# A minibinder interface with a bacterial IS3 family transposase

## The starting design and its binding site

The starting design was a helical minibinder of 87 residues that laid its first and third helices against a largely helical surface of a bacterial IS3 family transposase. Every structure and binding outcome described here came from prediction, not measurement.

Target sequence, possibly a single domain of the protein: MINFTRKKTSRKKHSAAFKAQVAIEAIKEQETLSELSKRFGVHPQMISTWKREFLSRSPEIFSTKAPDEEDEKRE

Starting binder sequence: SDEKLERILDIALPIAFEEAGRLHKLKKKGLVDVKKVKERVERIILRRAVRIARKKGIEVTEEDIEKVRRFIHNIFSVMVDLIDRAQ

Folding the sequences together gives this model.
């Protein structure tokens, strides 16, 4: 009965694609956070966090460097 | 199938962001109507994602392609809406 230290495998893992999908559905605002939570099996607080991250930044998705420095590259 | 699909989706996502960034730049220059080119760009994203997945040895089925197409359409439609609303 000691499964707390066995967090192997991907059951608890949320891929970048999954997080993006959930964030996108939240951005659409066609479902409440409670409805999205039931559909995706994710706590509403996590959904709110992923929505905010998608809209403002995602280090692995939007940029590998500081965006202003990269965008300031002349020409 | 589900774990395989997730690997393919993880390949498609950065490609979608790449293409959205390109469209954003073109839209700011007045060079493209992002709504008119959206579906063509979605097909490009899909083809690139499937090509990369196959090069990595992933067996991509017709069912996988349909699910990936739906994922791309769902995400990219929101990205295009955000770009279109941006000044």
């Amino acid at each position: 009965m000691i499964n707390f230290t066995r967090k192997k495998t991907s059951r608890k893992k949320h891929s970048a694609a999954f997080k993006a999908q959930v964030a996108i559905e939240a951005i659409k605002e066609q479902e409440t956070l409670s409805e999205l939570s039931k559909r995706f099996g994710v706590h509403p607080q996590m959904i709110s966090t992923w929505k905010r991250e998608f809209l403002s930044r995602s280090p692995e998705i939007f940029s590998t460097k500081a965006p202003d420095e990269e965008d300031e590259k002349r020409e | 199938s589900d774990e395989k699909l997730e690997r393919i989706l993880d390949i498609a996502l950065p490609i979608a962001f790449e293409e959205a960034g390109r469209l954003h730049k073109l839209k700011k220059k007045g060079l493209v109507d992002v709504k008119k080119v959206k579906e063509r760009v979605e097909r490009i994203i899909l083809r690139r994602a499937v090509r990369i997945a196959r090069k990595k040895g992933i067996e991509v089925t017709e069912e996988d392609i349909e699910k990936v197409r739906r994922f791309i359409h769902n995400i990219f439609s929101v990205m295009v809406d955000l770009i279109d609303r941006a000044q």

On helix 1 of the binder, Glu6 hydrogen-bonded to target Ser15, and Asp10 to the backbone of target Ala17. Binder Leu13 rested against target Ala16 and Ala20, and binder Phe17 against target Phe54, Ile61 and Phe62.

On helix 3, Phe71 met target Ala17, Ile75 covered target Ala20 and Ile24, Val78 lay against target Ile24, Ile27 and Lys28, and Met79 reached target Phe54. Binder Asn74 hydrogen-bonded to target Glu25 and Lys28. Each variant was made from the best design so far and compared with it, and all mutations were in the binder.

## Helix 1 and the facing side of helix 3

The predicted affinity for Asp10 to Ile was severely compromised. The aspartate had hydrogen-bonded to the backbone of target Ala17, and the variant could not be placed reliably on the target. An isoleucine side chain cannot make that bond, which suggested that a polar anchor had been removed.

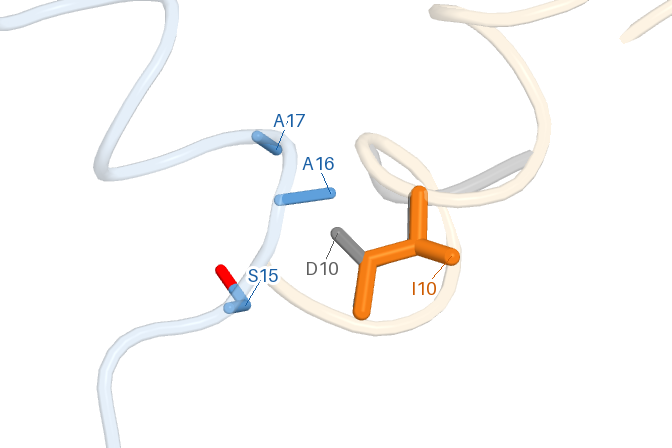
Asp10 to Ile, laid onto the earlier pose, with the old side chain in gray, the new one in orange and target Ser15, Ala16 and Ala17 in blue. Dashes in these pictures mark polar contacts in a single prediction; the text follows the consensus of the predictions, so the two can differ.

What Leu82 to Asp did to predicted binding was leave it about as it was. The leucine had only grazed target Leu55, whereas the aspartate formed a salt bridge with target Arg57. The binder shifted, bringing its Leu9 onto target Ala17 but losing the Asn74 hydrogen bonds and the contact of Val78 with target Lys28. Gains and losses may have cancelled, and the mutation was not kept.

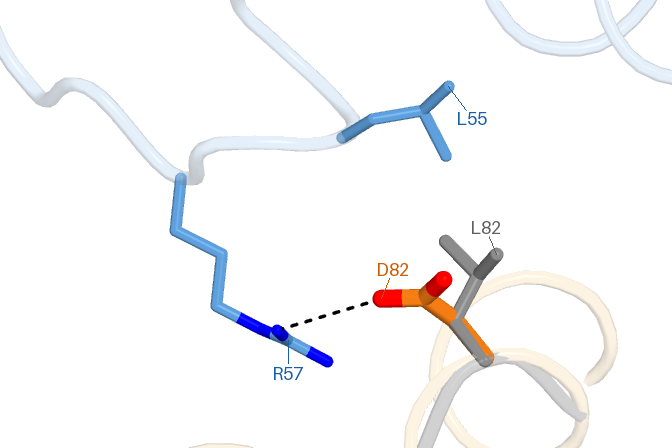
Leu82 to Asp beside target Leu55 and Arg57, with the old binder laid onto the new pose.

Leu9 to Trp was modeled next, and it appeared to impair binding. The tryptophan packed against target Ala17, which the leucine had scarcely reached, and the pose moved. Accommodating the bulky ring may have cost more than the added contact returned.

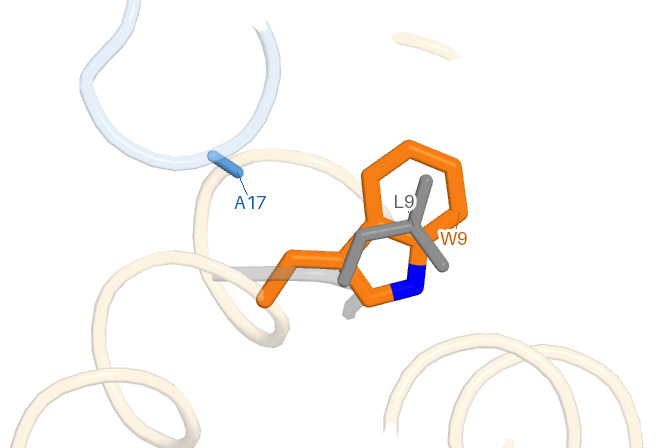
Leu9 to Trp beside target Ala17.

For Leu13 to Met, the computed affinity was reduced. Leucine had covered target Ala16 and Ala20, but methionine retained only Ala20, and binder Asn74 lost its hydrogen bond to target Glu25. The branched tip of leucine probably fitted this shallow alanine surface better than a flexible, unbranched chain.

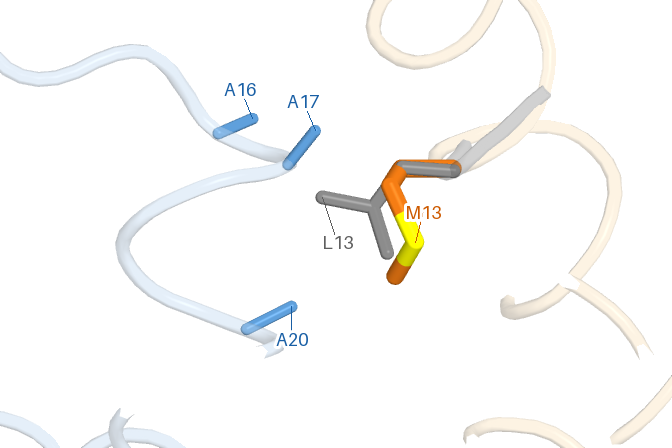
Leu13 to Met near target Ala16, Ala17 and Ala20, with the old binder laid onto the new pose.

Changing Glu6 to Asn left predicted binding essentially as it was. The hydrogen bond to target Ser15 gave way to a marginal contact, while a shift in pose brought binder Leu9 against target Ala17. That bond therefore seemed dispensable or readily compensated, and Glu6 was retained.

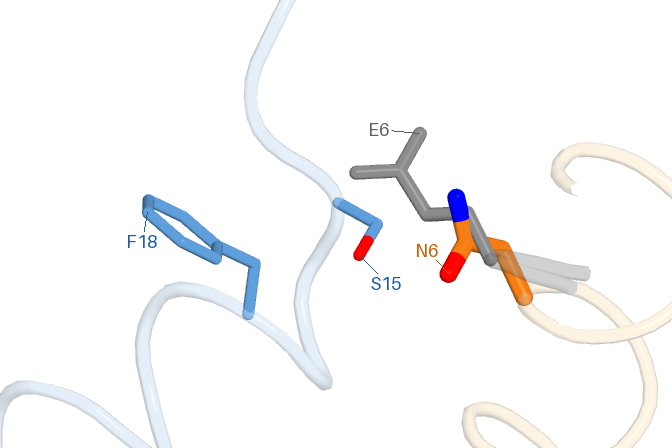
Glu6 to Asn near target Ser15 and Phe18.

Leu13 to Ile, Phe71 to Arg and Val78 to Leu were modeled together, and they appeared to impair binding greatly. The original side chains had covered a stretch of the target from Ala16 to Lys28, and no dependable pose emerged after their replacement. The variant reshaped aliphatic contacts and put a charge where a ring had met target Ala17, but the loss could not be assigned to any one mutation.

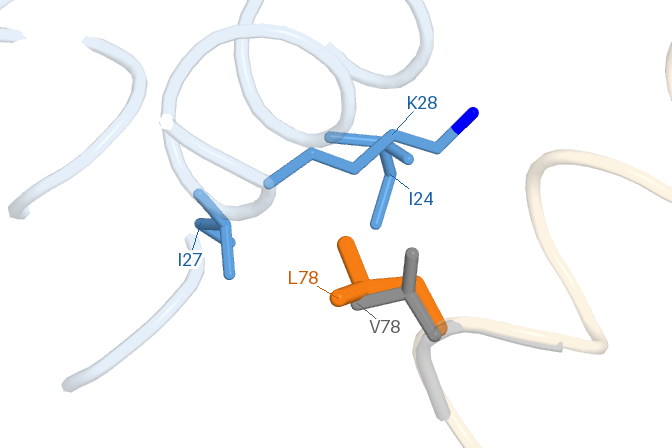
Val78 to Leu, laid onto the earlier pose, with target Ile24, Ile27 and Lys28.

The expected affinity for Phe17 to Leu was about unaltered. The ring had packed against target Phe54, Ile61 and Phe62, whereas leucine only brushed target Phe62 and Ser63. Binder Leu82 gained packing against target Leu55, which may have offset the loss. Phe17 stayed in the design.

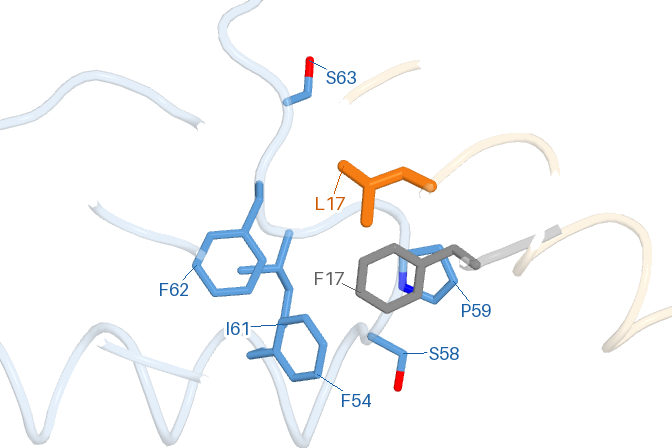
Phe17 to Leu among target Phe54, Ile61, Phe62 and Ser63.

## The middle of helix 3

What Asn74 to Phe did to predicted binding was weaken it sharply. Asparagine had hydrogen-bonded to target Glu25 and Lys28, and the variant had no well-defined placement. A large nonpolar ring was presumably a poor partner for these charged side chains.

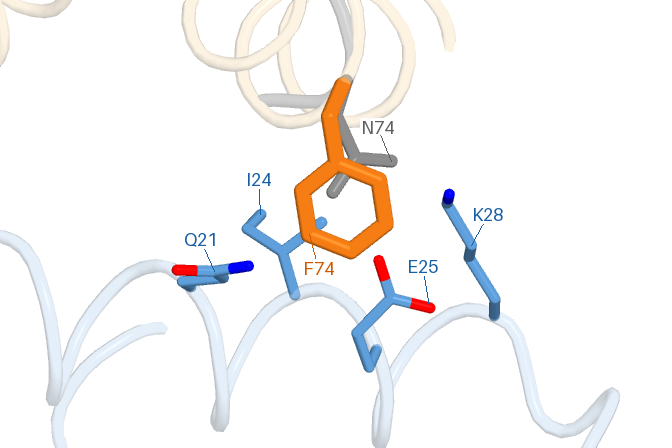
Asn74 to Phe, laid onto the earlier pose, with target Gln21, Ile24, Glu25 and Lys28.

When Ile75 to Phe was modeled, it appeared to impair binding. The phenylalanine kept the contacts with target Ala20 and Ile24 and added target Phe54, but the binder moved. This central position seemed to have too little room for a ring, even one that reached more of the target.

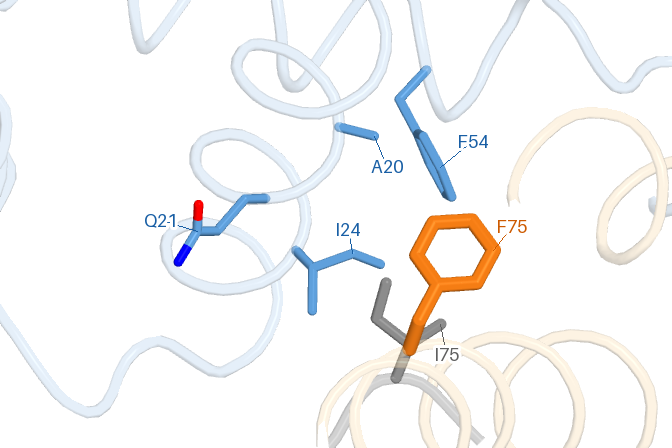
Ile75 to Phe with target Ala20, Gln21, Ile24 and Phe54.

The predicted affinity for Asn74 to Val was heavily compromised. Valine could not replace the hydrogen bonds to target Glu25 and Lys28, and the pose was again uncertain. Because small and large hydrophobic residues fared alike, lost polarity was a likelier cause than size.

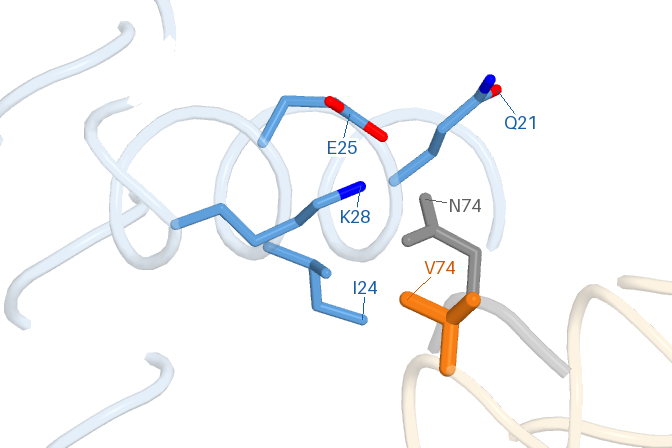
Asn74 to Val with target Gln21, Ile24, Glu25 and Lys28.

The effect of Ile75 to Val on predicted binding was to strengthen it. Valine, shorter by one carbon, kept the contact with target Ile24 and exchanged target Ala20 for Phe54. In the shifted pose, binder Leu9 met target Ala17, binder Phe17 met target Arg57, and binder His24 met target Ile61. Taken with the phenylalanine result, this suggested that less bulk here let helix 1 settle against the target. The variant became the best design so far.

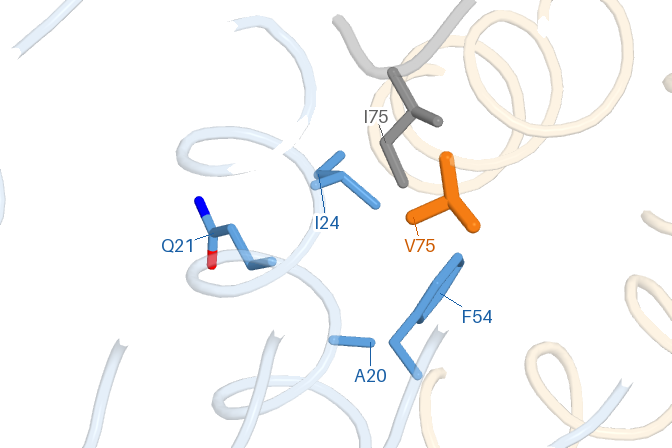
Ile75 to Val with target Ala20, Gln21, Ile24 and Phe54.

## The interface rim and neighboring positions

Leu9 to Met, Gly21 to His and Asn74 to Arg were modeled as one variant, which appeared to enhance binding. Met9 packed against target Ala17 as leucine had, and His21, like the glycine, made only glancing contact with target Ile61. Arg74 hydrogen-bonded to target Gln21 in place of Glu25 and Lys28. Binder Asp10 also gained a bond to the backbone of target Ala16, and binder Phe71 gained packing against target Gln21. Arginine fitted the apparent preference for polarity at position 74, although no mutation could be credited alone. All three were carried forward.

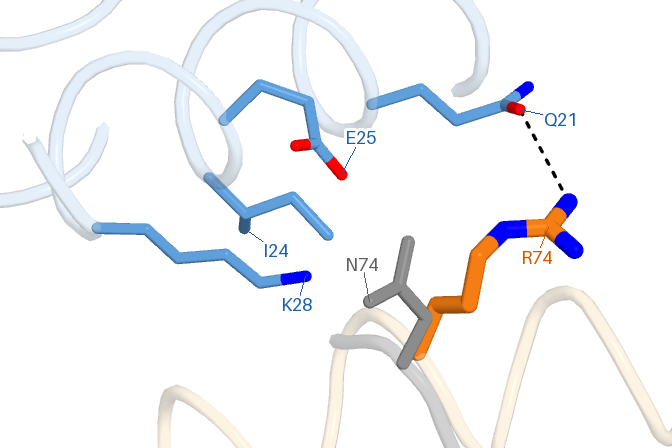
Asn74 to Arg with target Gln21, Ile24, Glu25 and Lys28.

For Pro14 to Glu, the computed affinity was improved. Proline had made no lasting contact with the target, whereas glutamate formed a salt bridge with target Arg57. Binder Met79 lost a contact with target Phe62. The charge pair probably outweighed that loss, and removing a proline may also have steadied helix 1. The mutation was kept.

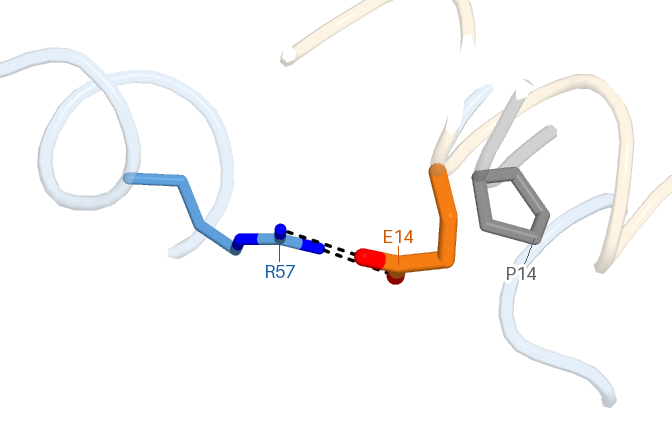
Pro14 to Glu beside target Arg57.

What Phe17 to Met did to predicted binding was weaken it greatly. The ring had by then been resting on target Phe54 and Arg57, and methionine met target Phe62 instead. Binder Met9 also lost its packing against target Ala17, and binder Val75 against target Phe54. Since leucine had been tolerated in the starting design, either the ring mattered more in the newer pose or methionine was a poorer substitute.

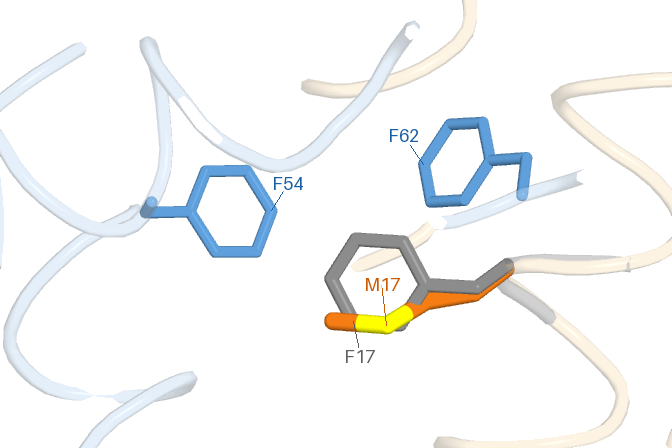
Phe17 to Met near target Phe54 and Phe62, with the old binder laid onto the new pose.

Ile15 to Val, once modeled, appeared to leave binding largely unaffected. Neither side chain engaged the target consistently, which probably explained the tolerance. Binder Arg74 gained a salt bridge with target Glu25 without evident benefit, and the mutation was not adopted.

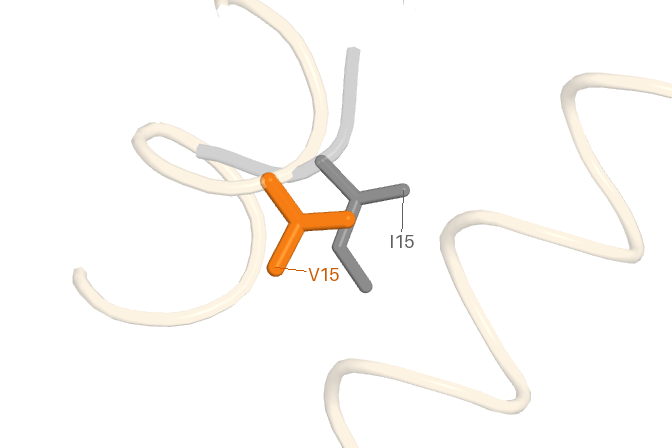
Ile15 to Val, with no target residue close enough to be drawn.

The expected affinity for the combination of Asp2 to Asn, Val68 to Ala and Arg70 to Glu was essentially unaltered. None of these positions held a contact with the target before or after, although binder His21 gained packing against target Ser58. The best design so far was unchanged.

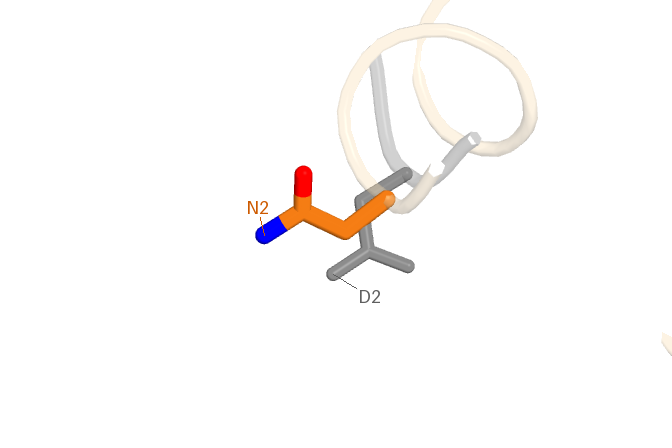
Asp2 to Asn, with no target residue near enough to show.

## The contact face across both helices

Together, Leu13 to Glu, Met79 to Glu and Leu82 to Val weakened predicted binding severely. Leu13 had covered target Ala16 and Ala20, Met79 had met target Phe54, and Leu82 had come to lie on target Ile27 and Phe62. The variant gave no trustworthy pose. Placing carboxylates against nonpolar surface was a plausible cause, though the individual effects were not separated.

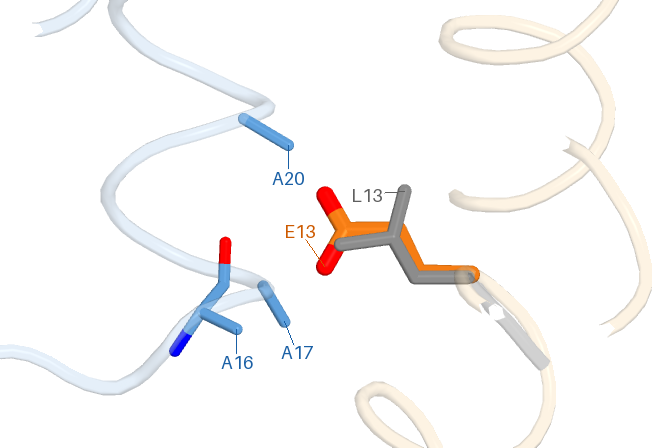
Leu13 to Glu, laid onto the earlier pose, with target Ala16, Ala17 and Ala20.

Asp10 to Ala, Val75 to Ala and Ala86 to Gly were modeled jointly, and they appeared to impair binding greatly. Asp10 had bonded to the backbone of target Ala16 and Ala17, Val75 had packed against target Ile24 and Phe54, and Ala86, in a loop, had just skimmed target Ile61. The variant could not be positioned with confidence. Loss of the aspartate anchor would agree with the earlier isoleucine result, but alanine may also have been too small at position 75.

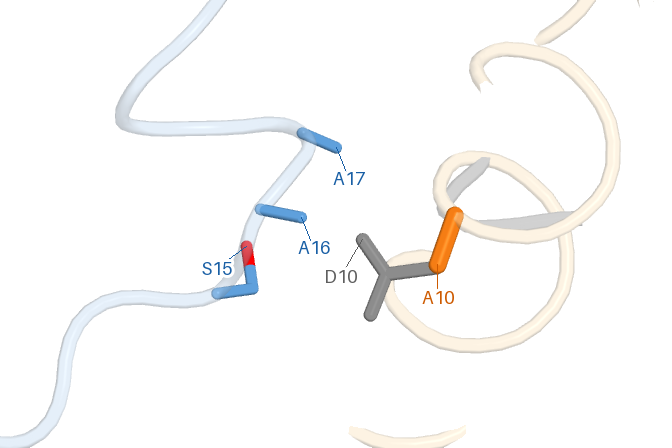
Asp10 to Ala, laid onto the earlier pose, with target Ser15, Ala16 and Ala17.

## The whole interface

The best design overall carried Leu9 to Met, Pro14 to Glu, Gly21 to His, Asn74 to Arg and Ile75 to Val. It was predicted to bind far better than the starting design, and its interface was modeled with confidence.

Final binder sequence: SDEKLERIMDIALEIAFEEAHRLHKLKKKGLVDVKKVKERVERIILRRAVRIARKKGIEVTEEDIEKVRRFIHRVFSVMVDLIDRAQ

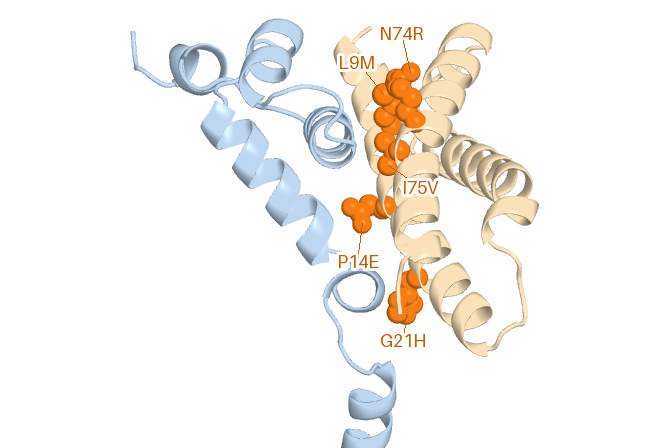
The final complex, with the target in pale blue, the binder in pale orange and side chains that differ from the start as orange spheres.

The predictions favored a closely fitted hydrophobic face. Binder Leu13 covered target Ala16 and Ala20, a compact Val75 met target Ile24 and Phe54, and Phe17 lay on target Phe54 and Arg57. Binder Met9, Phe71, Val78, Met79, Leu82 and Ile83 completed this nonpolar surface. Around it, the favored residues were an aspartate at position 10 for the backbone of target Ala16 and Ala17, a glutamate at 14 for target Arg57, and a polar, hydrogen-bonding side chain at 74.

The predictions disfavored hydrophobic residues at binder positions 10 and 74, bulky rings at 9 and 75, and methionine at 13 and 17. On the less direct evidence of combined mutations, they also argued against placing charges on the nonpolar face at positions 13, 71 and 79.